# Editing a minibinder against a cyanobacterial DUF4160 domain-containing protein

Target sequence: MPTVFQVGPYSFIFFSSDRGEPAHIHVKRDRQLVKFWLSPVSLAKNRGFKDHELNDISRLVEEYEQTFLEAWHDYFGT

Starting binder, 81 residues: SMSIEEMARRADRLIRQAENGGDIDAIIDQMLELLNALLEAIDRSQRRGDTAATARAERILDRVGQAIERYGPDYDNPANQ

A model of the two together, with the target as the first chain:
């Protein structure tokens, strides 16, 4: 499932080609896309989000970290 | 609305343009718009139980997502410098 979780304007997505990588989540709004590693949460790559949005997204990813890790492992069978 | 085949053709064109050194900012903006269309198509195909259409659209989504990561500039992330 490419869309995992919707919070406010943000879509949290796993791509199916992410199998075998360290656990991470993509966050999309309109034409912005950011990748965060999970466990621990850290910024991997940002396209277009401003710093204050990155801070807000980072807090959301941290808040839902366990949920995203469980979804990652369920989706990829790990 | 755009068919899954049209979305595949657009993805192919955008990826080729990125490979050939086109206007990367414009190409990535179009790829992000195509991601929106693909997510909507996946939602529609899932609602109707069309697993073949869902799988096809997901494969296209993967190609576009990987292209955005590969060719897109990274702003405001010192870890990628």
């Amino acid at each position: 499932m490419p869309t995992v979780f919707q919070v406010g304007p943000y879509s949290f997505i796993f791509f199916s080609s992410d199998r075998g990588e360290p656990a991470h989540i993509h966050v999309k709004r309109d034409r912005q896309l950011v990748k965060f590693w999970l466990s621990p949460v850290s910024l991997a790559k940002n396209r277009g989000f401003k710093d204050h949005e990155l801070n807000d997204i980072s807090r959301l990813v941290e808040e839902y970290e366990q949920t995203f890790l469980e979804a990652w492992h369920d989706y990829f069978g790990t | 609305s755009m068919s899954i085949e049209e979305m595949a053709r657009r993805a192919d064109r955008l990826i080729r343009q990125a490979e050939n050194g086109g206007d990367i900012d414009a190409i990535i903006d179009q790829m992000l718009e195509l991601l929106n269309a693909l997510l909507e198509a996946i939602d529609r195909s899932q609602r109707r139980g069309d697993t073949a259409a869902t799988a096809r659209a997901e494969r296209i989504l993967d190609r576009v997502g990987q292209a955005i990561e590969r060719y897109g500039p990274d702003y405001d992330n010192p870890a990628n410098q």

The site spans the target's strands and loops, mixing nonpolar I13 and F15, polar S16 and S17, and basic K28, R31, K35, K45 and R47. The binder meets it with helices 2 and 3 and the loop that follows them. All structures and binding outcomes here are computed predictions, not measurements. Each design is made from the best one so far, the current lead, and compared with it.

## E33P + D62Y + Y75Q

Q: Binder E33 forms a salt bridge with target R31, binder D62 hydrogen-bonds to target S16 and S17, and binder Y75 touches target N46 and R47. What happens to predicted binding with E33P + D62Y + Y75Q?

A: It is roughly unchanged, and the starting design remains the current lead. Binder P33 has no lasting contact, Y62 rests on target F15 and S16, and Q75 grazes target N46. The binder shifts, and losses and gains may offset each other.

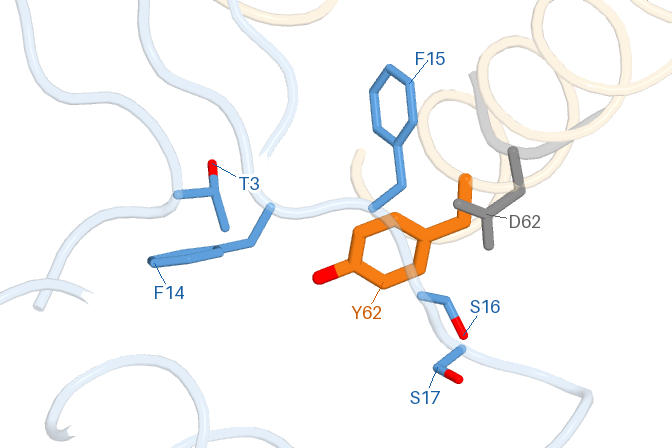
D62Y near target F15, S16 and S17, with the old side chain gray, the new one orange and target residues blue. In every panel, a dashed line is a polar contact in that particular model; some don't hold up in repeat predictions, and the text doesn't count them.

## E58Q + D74E

Q: Binder E58, in helix 3, lies against target P2, and loop residue D74 against target K45. Should I expect E58Q + D74E to leave binding intact, or change it?

A: Expect a change for the better; both edits are kept. Q58 hydrogen-bonds to the target's own Y75, while E74 has no regular partner. Binder E69 trades its backbone hydrogen bond to target K45 for a salt bridge. These new polar contacts may explain the gain, but neither edit is tested alone.

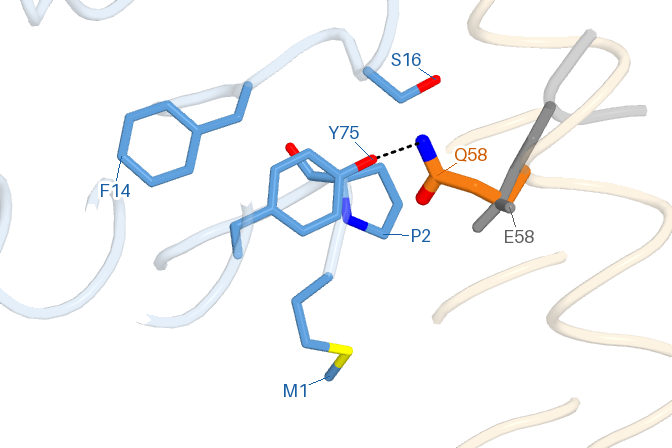
E58Q with target P2, F14, S16 and Y75.

## D29Q + I42F

Q: In binder helix 2, D29 forms a salt bridge with target R47 and touches target R31, while I42 has no consistent contact. Is D29Q + I42F predicted to bind less well than the current lead?

A: Yes, less well, so it is dropped. Q29 hydrogen-bonds to target R31 and F42 reaches target P2, but the salt bridges to target R47 and K45 disappear, as does binder L61's contact with target F15. The losses plausibly outweigh the additions.

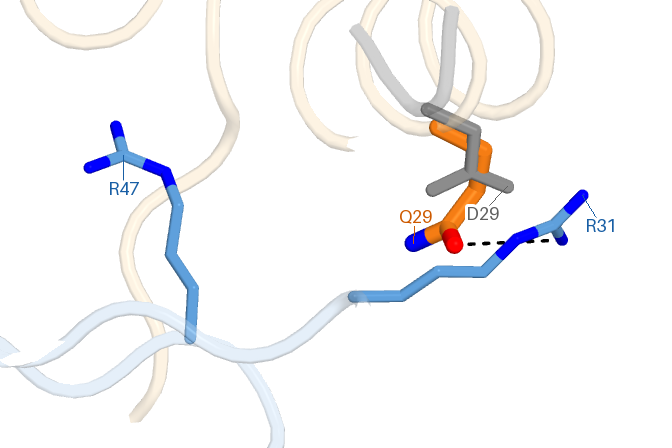
D29Q beside target R31 and R47.

## G72D

Q: Binder G72 sits in the loop after helix 3, with no steady hold on the target. How does G72D look for binding?

A: Promising: predicted binding improves, and this becomes the current lead. D72 forms a salt bridge with target R47, displacing binder D29 from that role. Farther away, binder I42 meets target V4 and binder Q46 hydrogen-bonds to target T3. An acid here seems well placed for the arginine, though the distant contacts may also help.

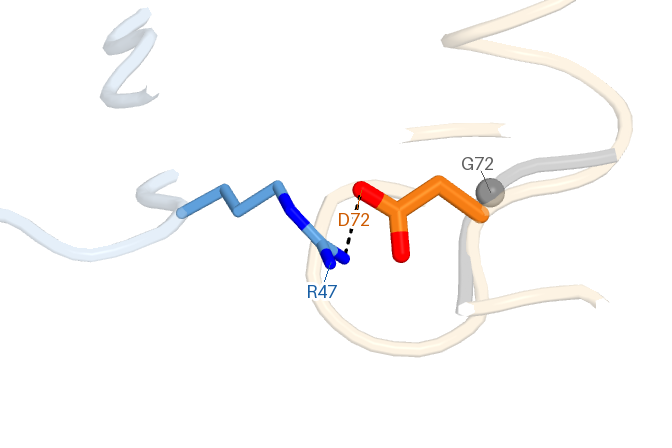
G72D beside target R47.

## E33P + I42L + E69Q

Q: Binder E33 pairs with target R31, and binder I42 touches target T3 and V4. In helix 3, E69 now hydrogen-bonds to target H26, close to target D18. What happens to predicted binding if we go with E33P + I42L + E69Q?

A: It improves, and all three edits carry forward. P33 still touches target R31, without the salt bridge, and L42 keeps the same neighbours. Q69 hydrogen-bonds to target D18. Replacing repulsion between two acids with a hydrogen bond is a likely benefit, although this design cannot separate the edits.

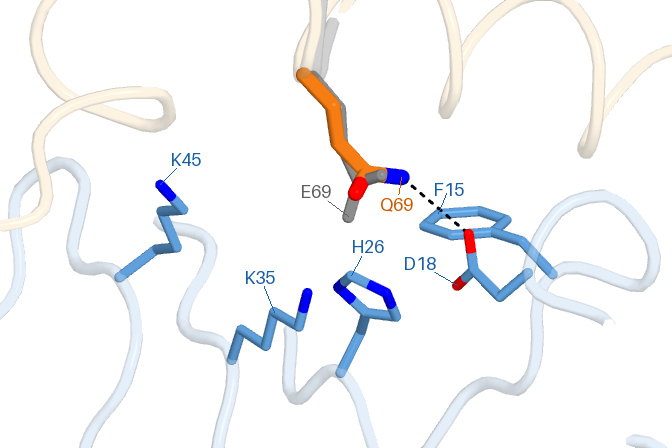
E69Q among target D18, H26, K35 and K45.

## D76N

Q: The backbone of binder loop residue D76 hydrogen-bonds to target K45. Should I expect D76N to preserve binding, or change it?

A: The prediction is a change for the worse, so D76 stays. N76 still hydrogen-bonds to target K45, but a neutral amide presumably attracts this lysine less than an acid does.

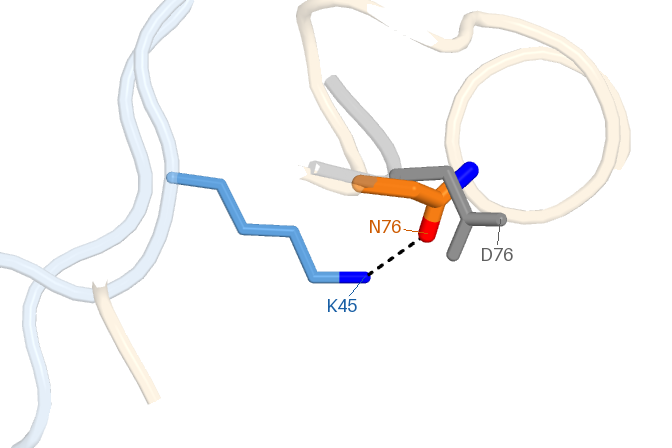
D76N next to target K45.

## Q69E

Q: Binder Q69 hydrogen-bonds to target D18. Is the Q69E variant predicted to bind less well than the current lead?

A: Yes, and Q69 is retained. E69 gains a salt bridge with target K35 and a hydrogen bond to target H26, yet sits near the target acids D18 and E21. Repulsion appears to cost more than those bonds repay. This isolated reversal suggests that E69Q contributes to the earlier gain.

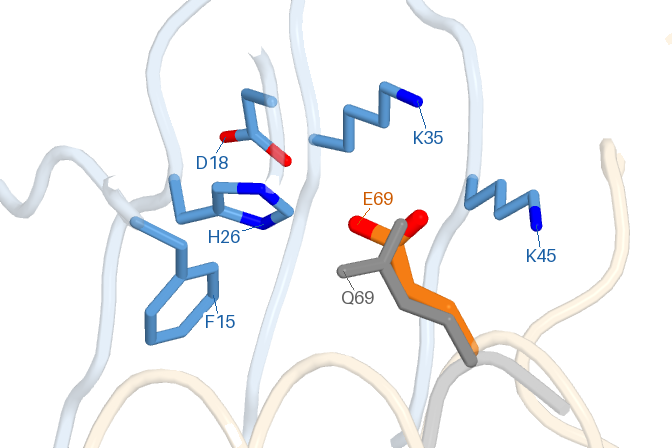
Q69E with target D18, H26 and K35.

## Q58M + Q66H + Y75Q

Q: Binder Q58 now only brushes the target around F14, and binder Q66 touches target S17. Binder Y75 has settled among target H26, L33, V34, K35, K45 and N46, hydrogen-bonding to H26 and the V34 and K35 backbone. How does Q58M + Q66H + Y75Q look?

A: Very poor; predicted binding falls sharply, and the edits are discarded. M58 touches target M1 and P2 and H66 stays on target S17, but Q75 loses the tyrosine's whole network. That is the likeliest cause, though not an isolated one. In the earlier design that tolerates Y75Q, the tyrosine does not yet hold this network.

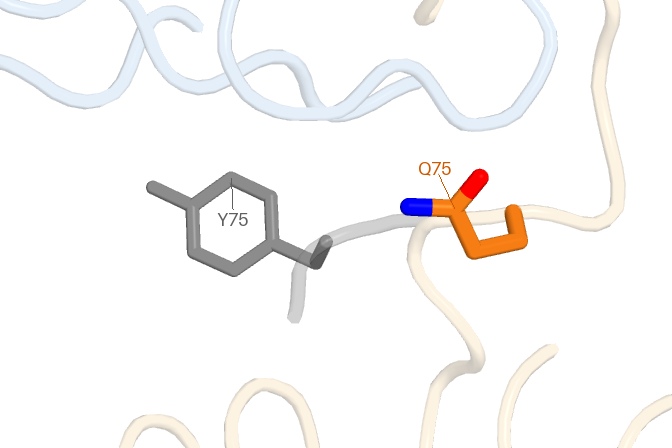
Y75Q, with the old binder overlaid on the new pose and no target residue near enough to draw.

## L39Q

Q: Binder L39, in helix 2, rests on I13 in a target strand. What happens to predicted binding with L39Q?

A: It gets much weaker, so L39 stays. Q39 only skims target I13 and the target's N-terminus. The binder shifts, with L42 leaving target V4 and Q46 leaving target T3. A polar amide probably cannot replace leucine's hydrophobic contact, which may help position the helix.

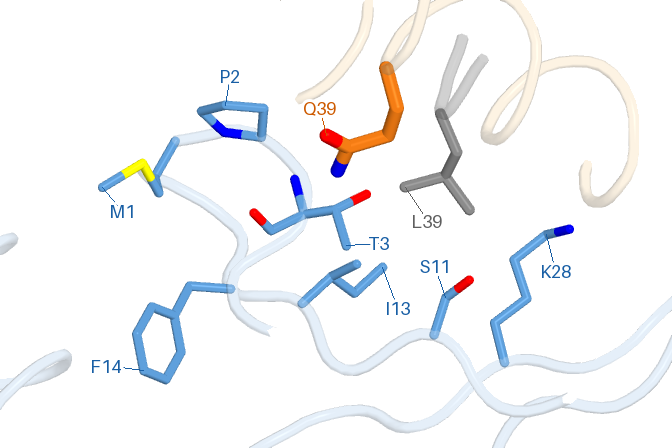
L39Q near target M1, P2, T3 and I13.

## Y75W

Q: Binder Y75 combines ring packing with hydrogen bonds to target H26, V34 and K35. Should I expect Y75W to leave binding intact, or change it?

A: Expect a large change for the worse; the tyrosine is kept. W75 touches most of the same residues but makes none of those hydrogen bonds. Aromatic bulk alone seems insufficient, pointing to tyrosine's hydroxyl and its particular fit.

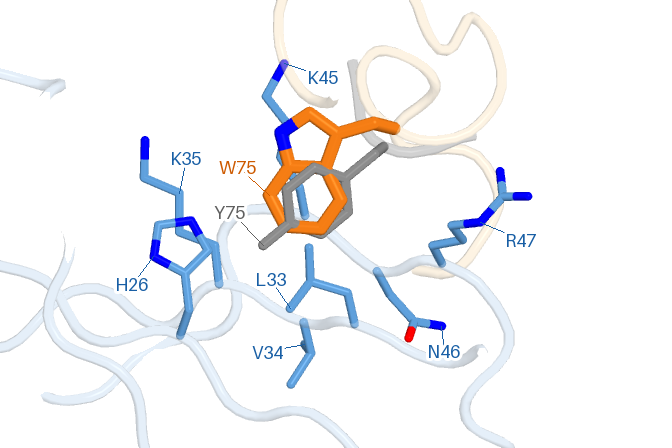
Y75W among target H26, L33, V34, K35, K45 and R47.

## D43H

Q: Binder D43, in helix 2, only grazes target V4. Is D43H predicted to bind less well than the current lead?

A: No, about as well, and the current lead stands. H43 makes no lasting contact, so this position probably lies too far toward the edge for the swap to matter.

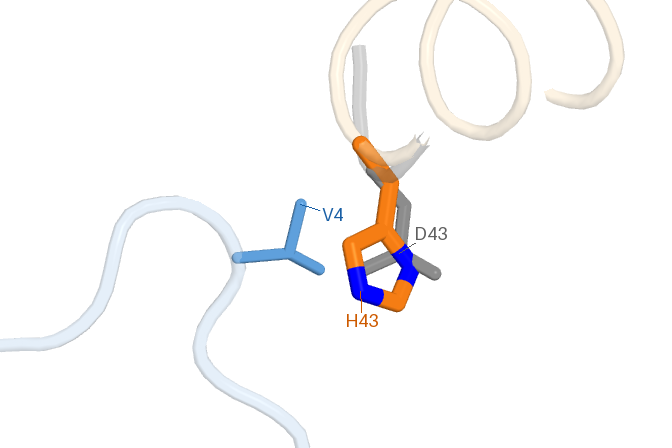
D43H near target V4.

## L61M

Q: Binder L61, in helix 3, leans on target F15. How does L61M look for binding?

A: Unremarkable, with predicted binding about the same; the edit is not adopted. M61 lightly touches target I13 and F15, and binder Q46 loses its hydrogen bond to target T3. Another nonpolar side chain seems adequate despite the looser contact.

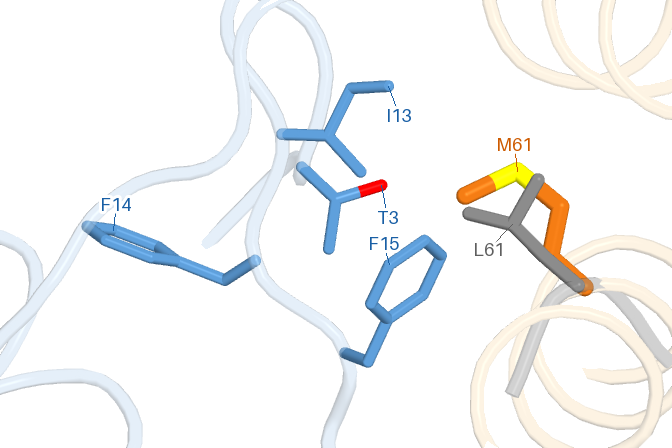
L61M with target T3, I13 and F15.

## I28W + D62K + N80W

Q: Binder I28, in helix 2, lies against target R47, binder D62 hydrogen-bonds to target S16, and N80 in the binder's tail has no regular partner. What happens to predicted binding with I28W + D62K + N80W?

A: It drops steeply, and none is kept. W28 still touches target R47, K62 touches target S16 without hydrogen bonds, and W80 remains unengaged. The binder moves, losing contacts at target T3 and V4. Charge reversal at 62 or added bulk at 28 could be responsible, but the effects are entangled.

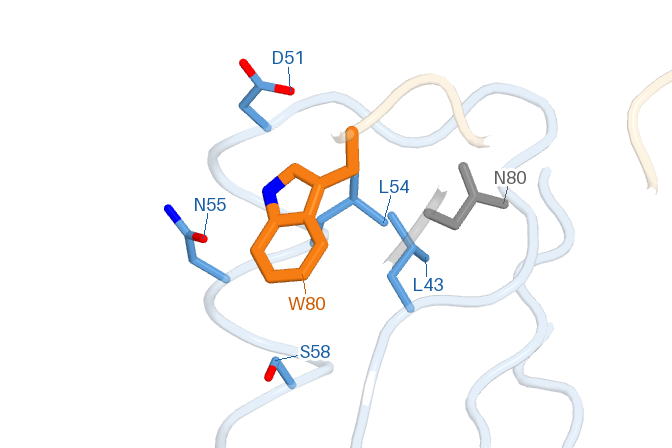
N80W, with the old binder overlaid on the new pose and target L43, D51, L54, N55 and S58 drawn.

## L39F + Q46M

Q: Binder L39 contacts target I13. Farther along helix 2, Q46 hydrogen-bonds to target T3 and the backbone of target V4. Should I expect L39F + Q46M to change binding?

A: Yes, it is predicted to be far worse, and the design is set aside. F39 touches target V4, S11 and I13, while M46 merely brushes target P2. Methionine cannot reproduce the amide's hydrogen bonds, a plausible cause, though the larger ring may also fit poorly.

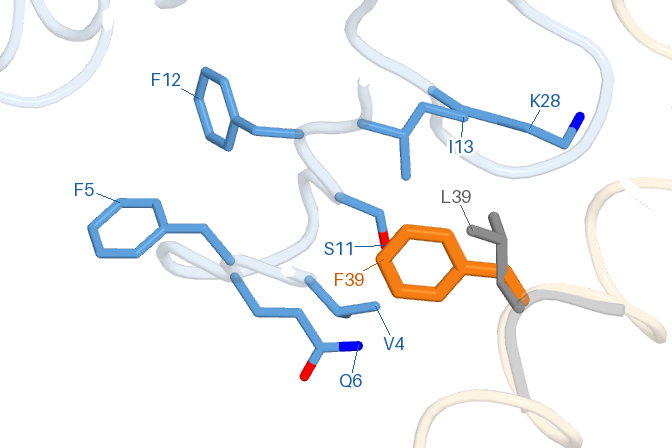
L39F with target V4, S11 and I13.

## L32E

Q: Binder L32, in helix 2, lies against target K28 and R31. Is the L32E variant predicted to bind less well than the current lead?

A: Yes, far less well, so L32 stays. E32 gains a salt bridge with target K28 and still touches target R31, but binder I28 leaves target R47 and binder D29 loses its backbone hydrogen bond to target R31. Lysine and arginine have long nonpolar stems, which leucine may cover better than an acid can.

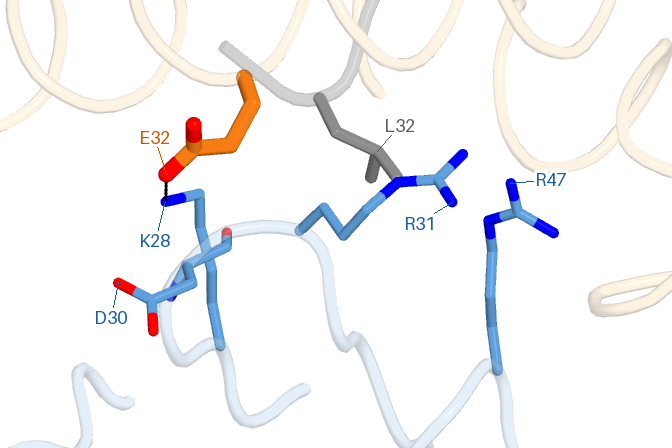
L32E among target K28, D30, R31 and R47.

## D43Y + Y75L + Q81K

Q: Binder D43 skims target V4, binder Y75 holds its network around target H26, and the binder's terminal Q81 has no stable contact. How does D43Y + Y75L + Q81K look?

A: Very poor; modelled binding deteriorates greatly, and the edits are dropped. None of the new side chains engages the target consistently, and binder Q46 lets go of target T3. Losing the tyrosine at 75 is the main suspect, given Y75W, although the other edits may contribute.

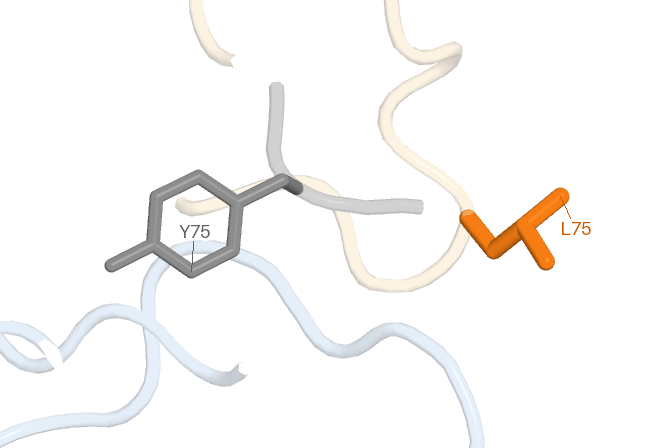
Y75L, with the old binder superimposed on the new pose and no target residue within drawing range.

## L32F

Q: Binder L32 rests on target K28 and R31. What happens to predicted binding if we go with L32F?

A: It gets much weaker, and leucine is retained. F32 touches target R31, L33 and R47 but leaves target K28. Binder Q69 loses its hydrogen bond to target D18, and binder Y75 its bond to the target V34 backbone. Together with L32E, this suggests that shape matters here as well as nonpolar character.

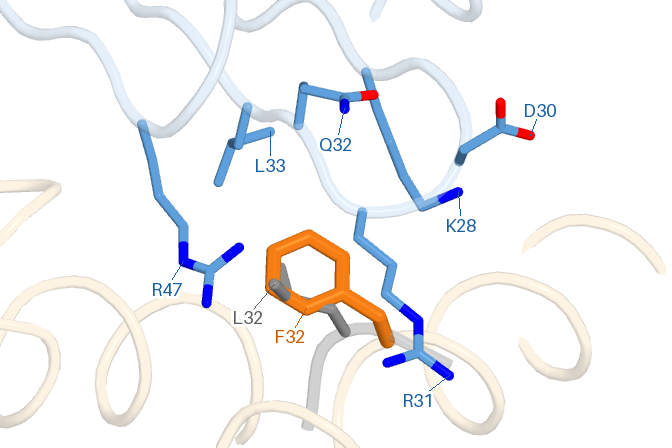
L32F with target K28, R31, L33 and R47.

## N77L

Q: Binder loop residue N77 makes only glancing contact with target K45. Should I expect N77L to leave binding intact, or change it?

A: Expect it to become far worse; N77 stays. L77 makes similarly faint contact with target A44 and K45. The contacts do not explain so large a loss.

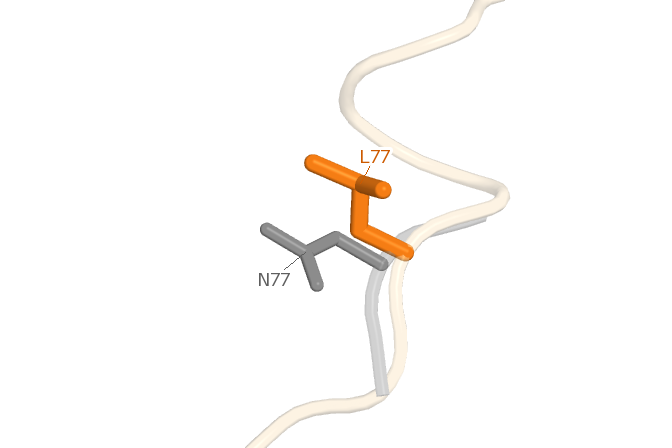
N77L, with no target residue close enough to show.

## L35M

Q: Binder L35, in helix 2, touches target K28. Is L35M predicted to bind less well than the current lead?

A: No, it is predicted to bind better, and the edit is kept. M35 holds target K28 and also reaches target F15 and L33. Its longer, flexible side chain probably fills this nonpolar patch more fully than branched leucine.

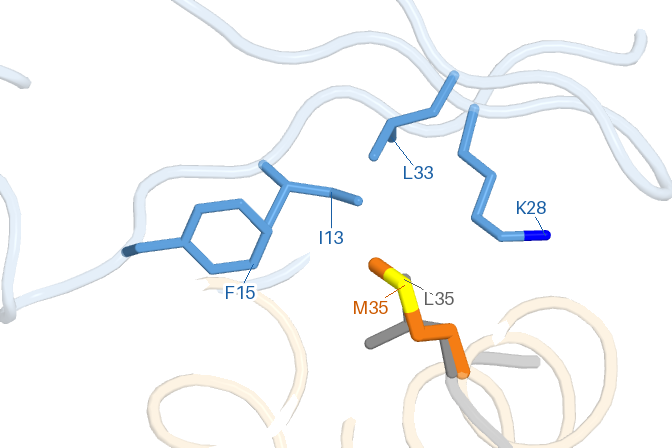
L35M among target I13, F15, K28 and L33.

## The resulting design

The best design overall carries E33P + L35M + I42L + E58Q + E69Q + G72D + D74E. It is predicted to bind far better than the start, and its interface is modelled with confidence.

Its sequence: SMSIEEMARRADRLIRQAENGGDIDAIIDQMLPLMNALLEALDRSQRRGDTAATARAQRILDRVGQAIQRYDPEYDNPANQ

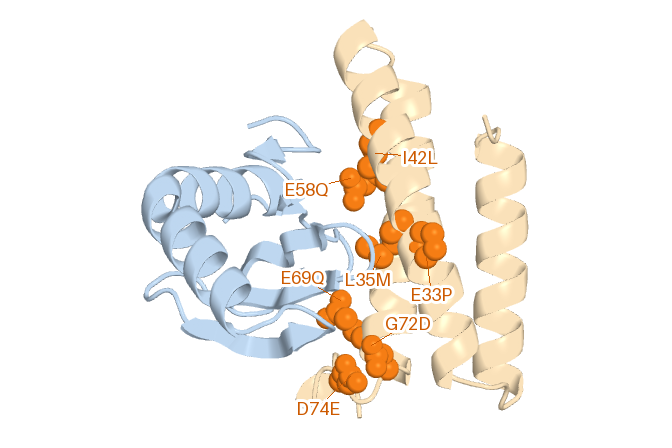
The whole final complex, with the target pale blue, the binder pale orange and side chains that differ from the start as orange spheres.

## What this target wants from a binder

Along binder helix 2, the predictions favor nonpolar side chains of suitable shape: leucine at 32 against target K28 and R31, methionine at 35 reaching target F15 and L33, and leucine at 39 on target I13. In the binder's loop, they favor tyrosine at 75, which both packs and hydrogen-bonds at target H26, V34 and K35.

Around these, they favor acids at binder 72 and 76, facing target R47 and K45, and neutral glutamine at 69 beside target D18. Binder Q46 and D62 supply hydrogen bonds to target T3, V4 and S16, though neither is edited alone and one design tolerates D62Y. Binder positions 43 and 61 accept histidine and methionine, respectively.

The predictions argue against glutamate or phenylalanine at binder 32, glutamine at 39, an acid at 69, replacing a well-seated Y75, neutralizing D76, and leucine at 77. They also show that a new salt bridge can fail to pay off when it displaces nonpolar packing or brings like charges together.